An arginine stood out on the target, a Roadblock/LAMTOR2 domain-containing protein from Thiosocius teredinicola. From its place on a strand, it met the starting design, an 88-residue helical minibinder, through a salt bridge, hydrogen bonding and packing all at once.

Target sequence, possibly one domain of the protein: MNAKSNVKEVMNKKLKPILSELRNFSNDIEAAAVMSRDGINIASVMDDTVDPDRLGAMCASLLSLGDKTSAELKRGKLKQVLIEGEQGCILMVQIGQRAVLAVVSKPTSNLGMVFLEAKKTVKTIIDSKLI

Starting binder: SPTSEDVALEILQILDVGGVTDDDQIRLAFTLVPSMVDNTKDVKELKGILKKAKKVLKNKEKEGNTKIADRLKDLIKYIEEKIKKLEQ

That arginine was target R98. Binder helix 2 supplied most of the interface, reaching both R98 and a nonpolar surface around target V7, M11, I40 and I42, while helix 1 lay against target V7, V10 and K14. All structures and outcomes here were predicted by computation, and binding was never measured. Each mutant was compared with the parent sequence, meaning the best design up to that point. Mutations always refer to the binder.

## Mutant 1: E10→Y and D24→Q

With E10→Y and D24→Q, binding was predicted to be poorer. On helix 1, tyrosine kept the glutamate's contact with target V10 but lost its salt bridge to target K14. On helix 2, glutamine lay against target I40 as aspartate had. The missing salt bridge was a plausible cause, although the mutations were not separated.

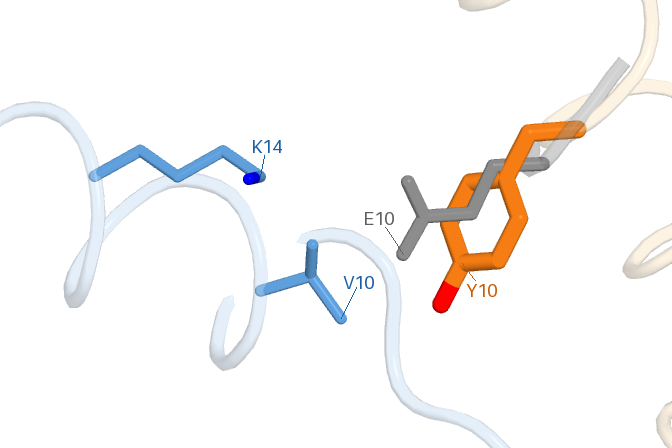
Binder E10→Y beside target V10 and K14, with the old side chain gray, the new one orange and target residues blue. Dashes in these pictures mark polar contacts in a single prediction; the text follows the consensus of the predictions, so the two can differ.

## Mutant 2: L32→N

The computed verdict on L32→N was greatly reduced binding. The helix 2 leucine had rested against target M11, and with asparagine the binder could not be placed reliably. A polar amide probably made a poor partner for the greasy methionine.

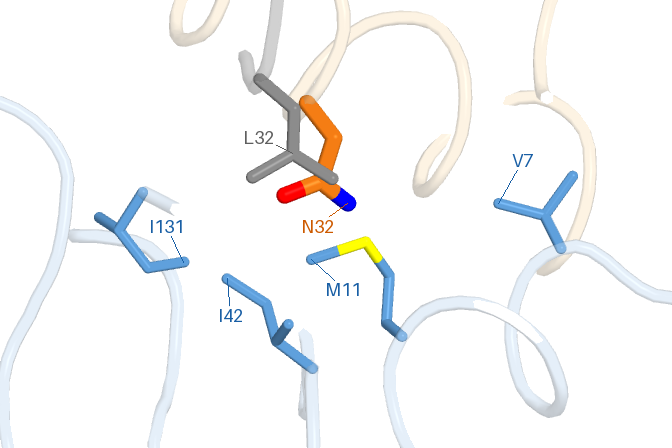
Binder L32→N with target V7, M11, I42 and I131.

## Mutant 3: Q25→R and L32→V

The predicted binding outlook for Q25→R with L32→V, both on helix 2, was strongly negative. Binder Q25 had touched target N6 and hydrogen-bonded to the backbone of target V7 and K8, but the mutant gave no trustworthy complex. Arginine may have crowded that spot, or valine may have fallen short of target M11; neither could be blamed alone.

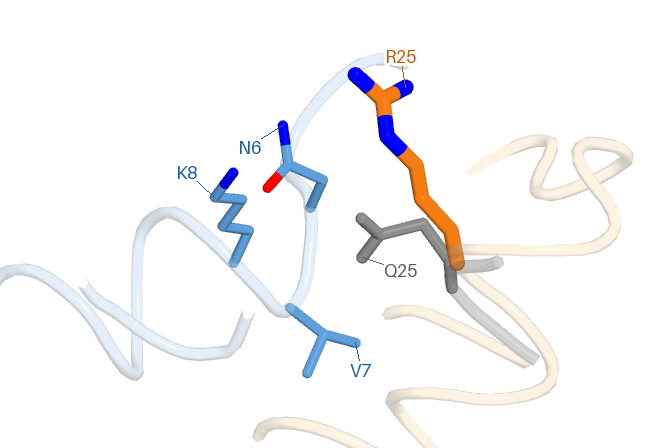
Binder Q25→R with target N6, V7 and K8.

## Mutant 4: L28→F

Between the parent sequence and L28→F, the better predicted binder was the parent, by far. This helix 2 leucine had nestled among target V7, K8, I40 and I42. Phenylalanine left the binding arrangement uncertain, suggesting that size and shape mattered as well as nonpolar character.

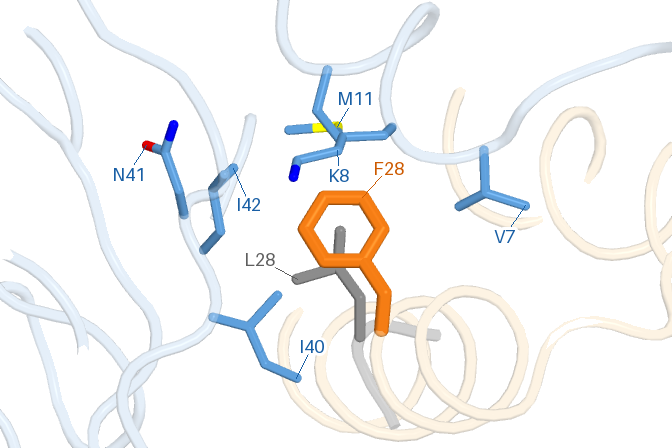
Binder L28→F with target V7, K8, M11, I40 and I42.

## Mutant 5: L28→H

With L28→H, binding was expected to be much poorer. No dependable complex emerged. A flat, polar ring presumably could not replace leucine against target V7, I40 and I42.

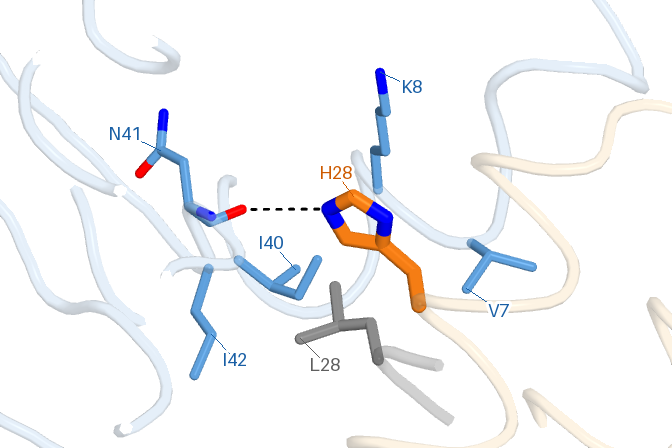
Binder L28→H with target V7, K8, I40 and I42.

## Mutant 6: R27→F

The modelled verdict on R27→F was reduced binding. The helix 2 arginine had formed a salt bridge with target D38 and leaned on target I40. Phenylalanine touched both but offered no charge, which probably explained the loss. Packing elsewhere also lapsed, including binder T31 against target R98.

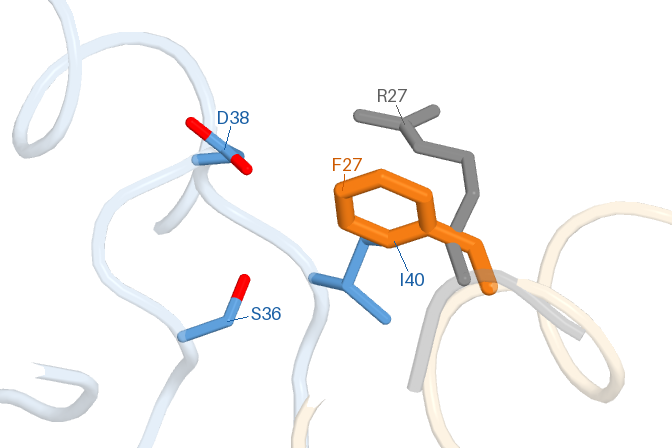
Binder R27→F with target S36, D38 and I40.

## Mutant 7: L28→D

For L28→D, the computed binding outlook was very unfavorable. Leucine's fit against target V7, I40 and I42 gave way to an unresolved complex. Burying a carboxylate is costly, and together with the ring substitutions this suggested a need for a leucine-shaped hydrocarbon.

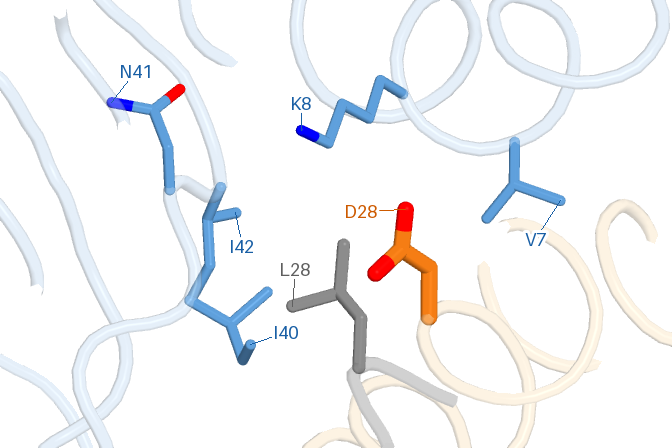
Binder L28→D with target V7, K8, I40 and I42.

## Mutant 8: E10→W

Of the parent sequence and E10→W, the parent was predicted to bind better. Tryptophan spread over target M1, N2, V7 and V10 and hydrogen-bonded to the N2 backbone. Those gains apparently did not repay the lost salt bridge to target K14 and lost packing elsewhere, such as binder L28 against target I40.

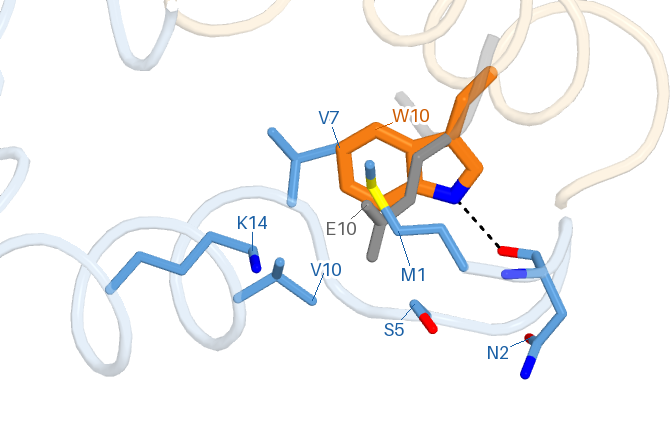
Binder E10→W with target M1, N2, V7, V10 and K14.

## Mutant 9: V7→T and V17→E

With V7→T and V17→E on helix 1, binding was predicted to improve. Binder V7 had only grazed target M11, whereas threonine settled against target K14. Position 17 made no lasting target contact before or after, and binder M36 shifted from target I131 to M11. The contacts pointed toward threonine, but its effect was not isolated. Both mutations were carried forward.

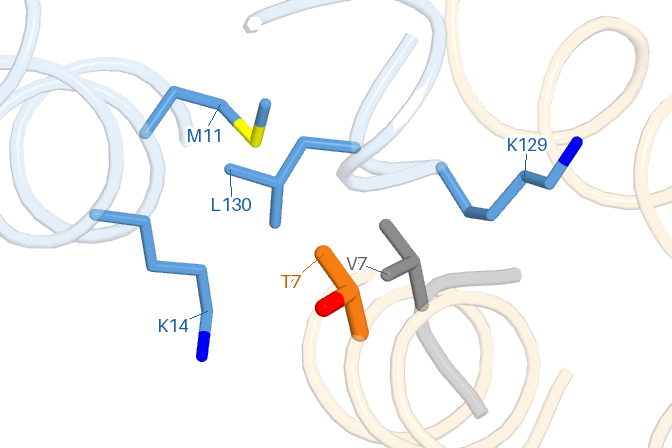
Binder V7→T with target M11, K14, K129 and L130.

## Mutant 10: E10→D

The predicted verdict on E10→D was weaker binding. Aspartate kept the charge yet lost both the salt bridge to target K14 and the contact with target V10. Being one methylene shorter, it probably lacked the reach.

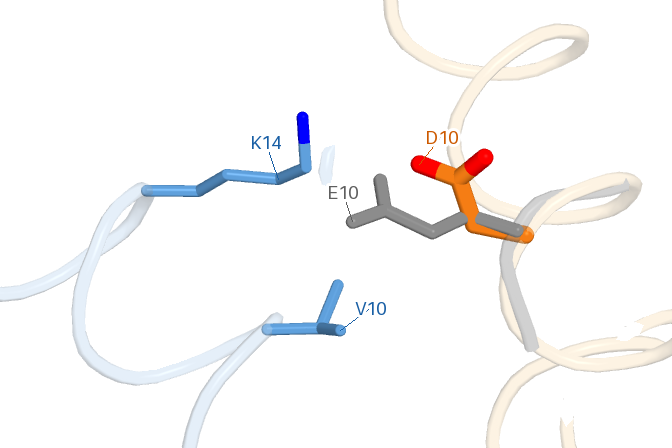
Binder E10→D with target V10 and K14.

## Mutant 11: P34→Y

The modelled binding outlook for P34→Y was positive. In the parent sequence, this helix 2 proline only brushed target R98. Tyrosine packed against it, plausibly because an aromatic ring offers arginine a broad surface. Elsewhere, binder T7 left target K14 and replaced binder S4 in hydrogen-bonding to the target K129 backbone, while binder S35 met target I131. The mutation was kept.

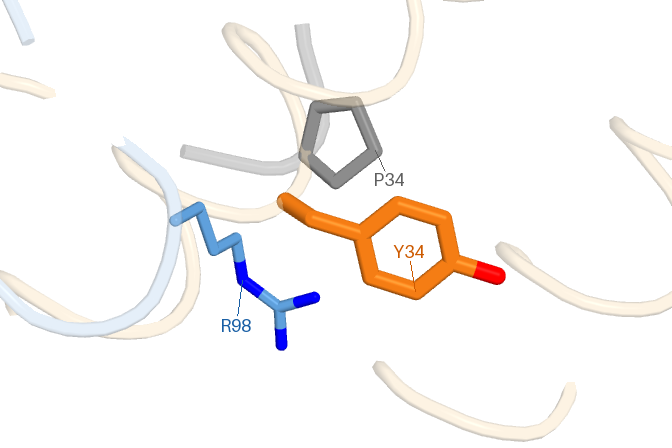
Binder P34→Y with target R98.

## Mutant 12: E10→R

Set against E10→R, the parent sequence was much the better predicted binder. The salt bridge to target K14 was replaced by positive charges lying close together, and binder T7 lost its hydrogen bond to target K129. Repulsion could explain why reversing the charge cost more than removing it.

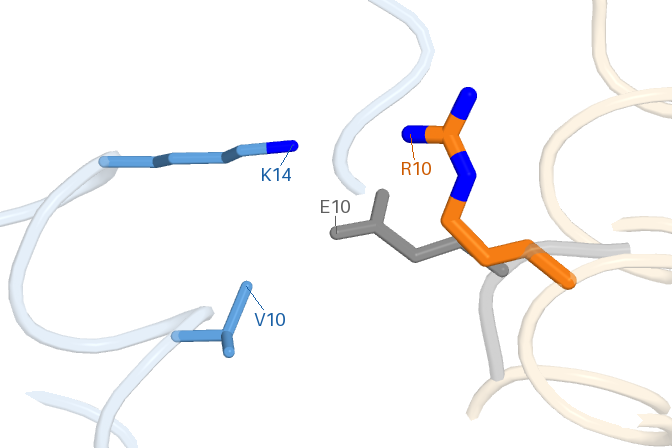
Binder E10→R with target V10 and K14.

## Mutant 13: M36→R

With M36→R, binding was expected to be better. Arginine preserved the helix 2 methionine's packing with target K129 and I131 and added a hydrogen bond to the I131 backbone, which binder N39 gave up. Binder T7 also engaged target M11, K129 and L130 more fully, although some packing at target I40 disappeared. A long chain ending in hydrogen-bond donors seemed to suit this loop, and R36 joined the parent sequence.

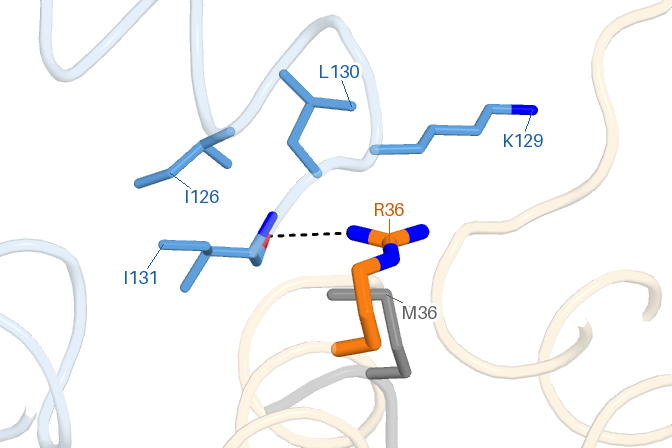
Binder M36→R with target I126, K129, L130 and I131.

## Mutant 14: E17→Y

The computed verdict on E17→Y was essentially unchanged binding. Neither side chain held steady contact with the target, which probably explained the indifference. Binder N39 regained its hydrogen bond to target I131 without evident benefit, and E17 stayed.

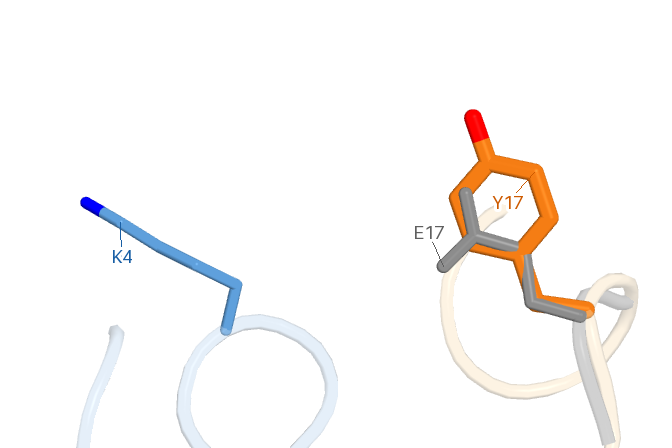
Binder E17→Y with target K4.

## Mutant 15: Q25→D

For Q25→D, the predicted binding outlook was neutral. Glutamine's hydrogen bond to the target V7 backbone gave way to a glancing contact with target K8, so that bond appeared dispensable in this background. The parent sequence was retained.

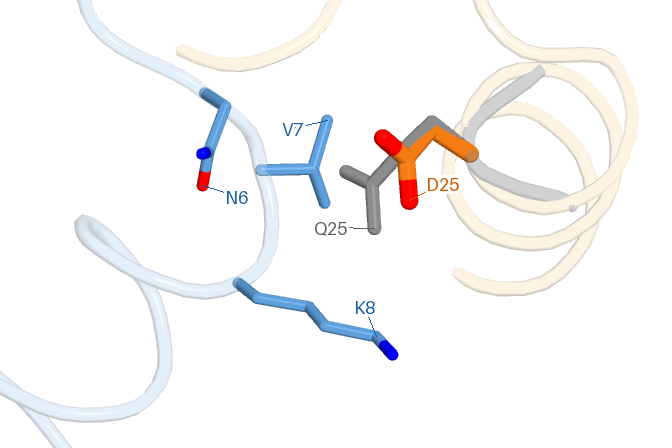
Binder Q25→D with target N6, V7 and K8.

## Mutant 16: E17→D

Of the parent sequence and E17→D, neither was clearly the better predicted binder. Glutamate had no steady partner and aspartate only skimmed target K4, consistent with a peripheral position. The mutation was not kept.

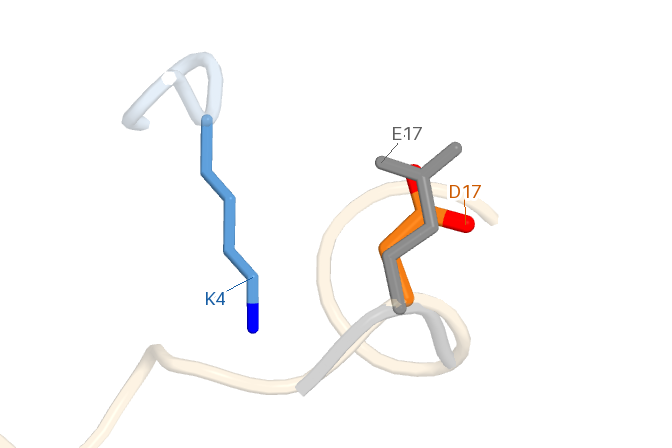
Binder E17→D with target K4.

## Mutant 17: T31→L

With T31→L, binding was predicted to be comparable. On helix 2, leucine turned threonine's faint contacts with target S36 and R98 into firm packing, but binder L28 lost touch with target I40. Gain and loss may have cancelled, and T31 remained.

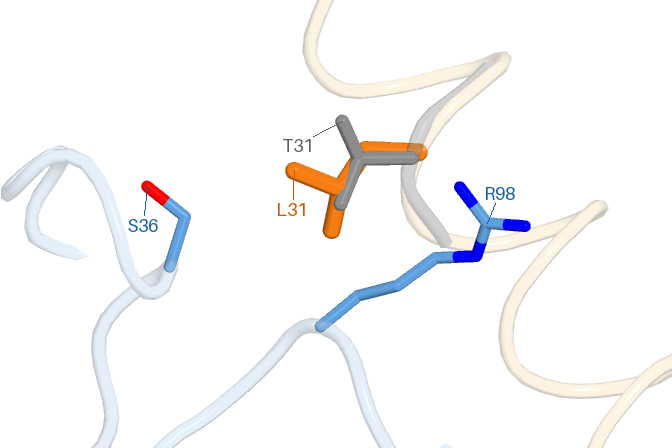
Binder T31→L with target S36 and R98.

## Mutant 18: R36→W

The modelled verdict on R36→W was sharply reduced binding. Tryptophan still touched target K129 but lost both the packing and the hydrogen bond at target I131. Binder T7 also lost its hold on target K129 and L130. The bulky ring probably unsettled the fit along this loop, and R36 was retained.

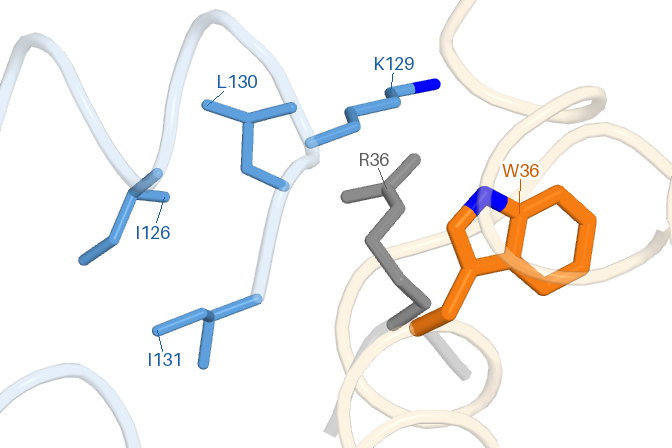
Binder R36→W with target I126, K129, L130 and I131.

## The resulting design

The best design overall was mutant 13, carrying V7→T, V17→E, P34→Y and M36→R. It was predicted to bind far better than the starting design, and its interface was modelled with confidence.

Final binder: SPTSEDTALEILQILDEGGVTDDDQIRLAFTLVYSRVDNTKDVKELKGILKKAKKVLKNKEKEGNTKIADRLKDLIKYIEEKIKKLEQ

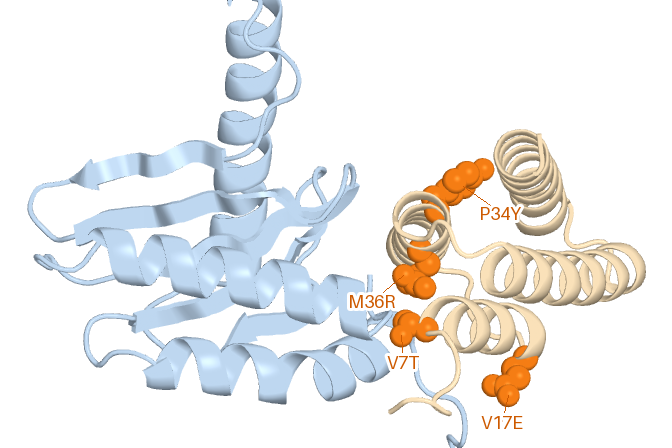
The final complex, with the target pale blue, the binder pale orange and side chains that differ from the start as orange spheres.

## What the target favored

The predictions favored a nonpolar center built on binder L28, against target V7, I40 and I42, and binder L32, against target M11 and I131. Around it they favored complementary charges with enough reach: binder E10 for target K14 and binder R27 for target D38.

At target R98, tyrosine was preferred to proline at binder position 34, alongside the untested salt bridge from binder D38 and hydrogen bond from binder Y78. The target loop from K129 to I131 was best served by residues that both packed and hydrogen-bonded to its backbone, namely binder R36 and perhaps T7, which was never tested alone. Binder positions 17, 25 and 31 tolerated the single mutations tried, without gain.

The predictions argued against rings or a negative charge at binder position 28, a polar side chain at 32, and a bulky aromatic at 27 or 36. They also disfavored shortening, neutralizing or reversing the glutamate at position 10, even when the replacement touched more of the target.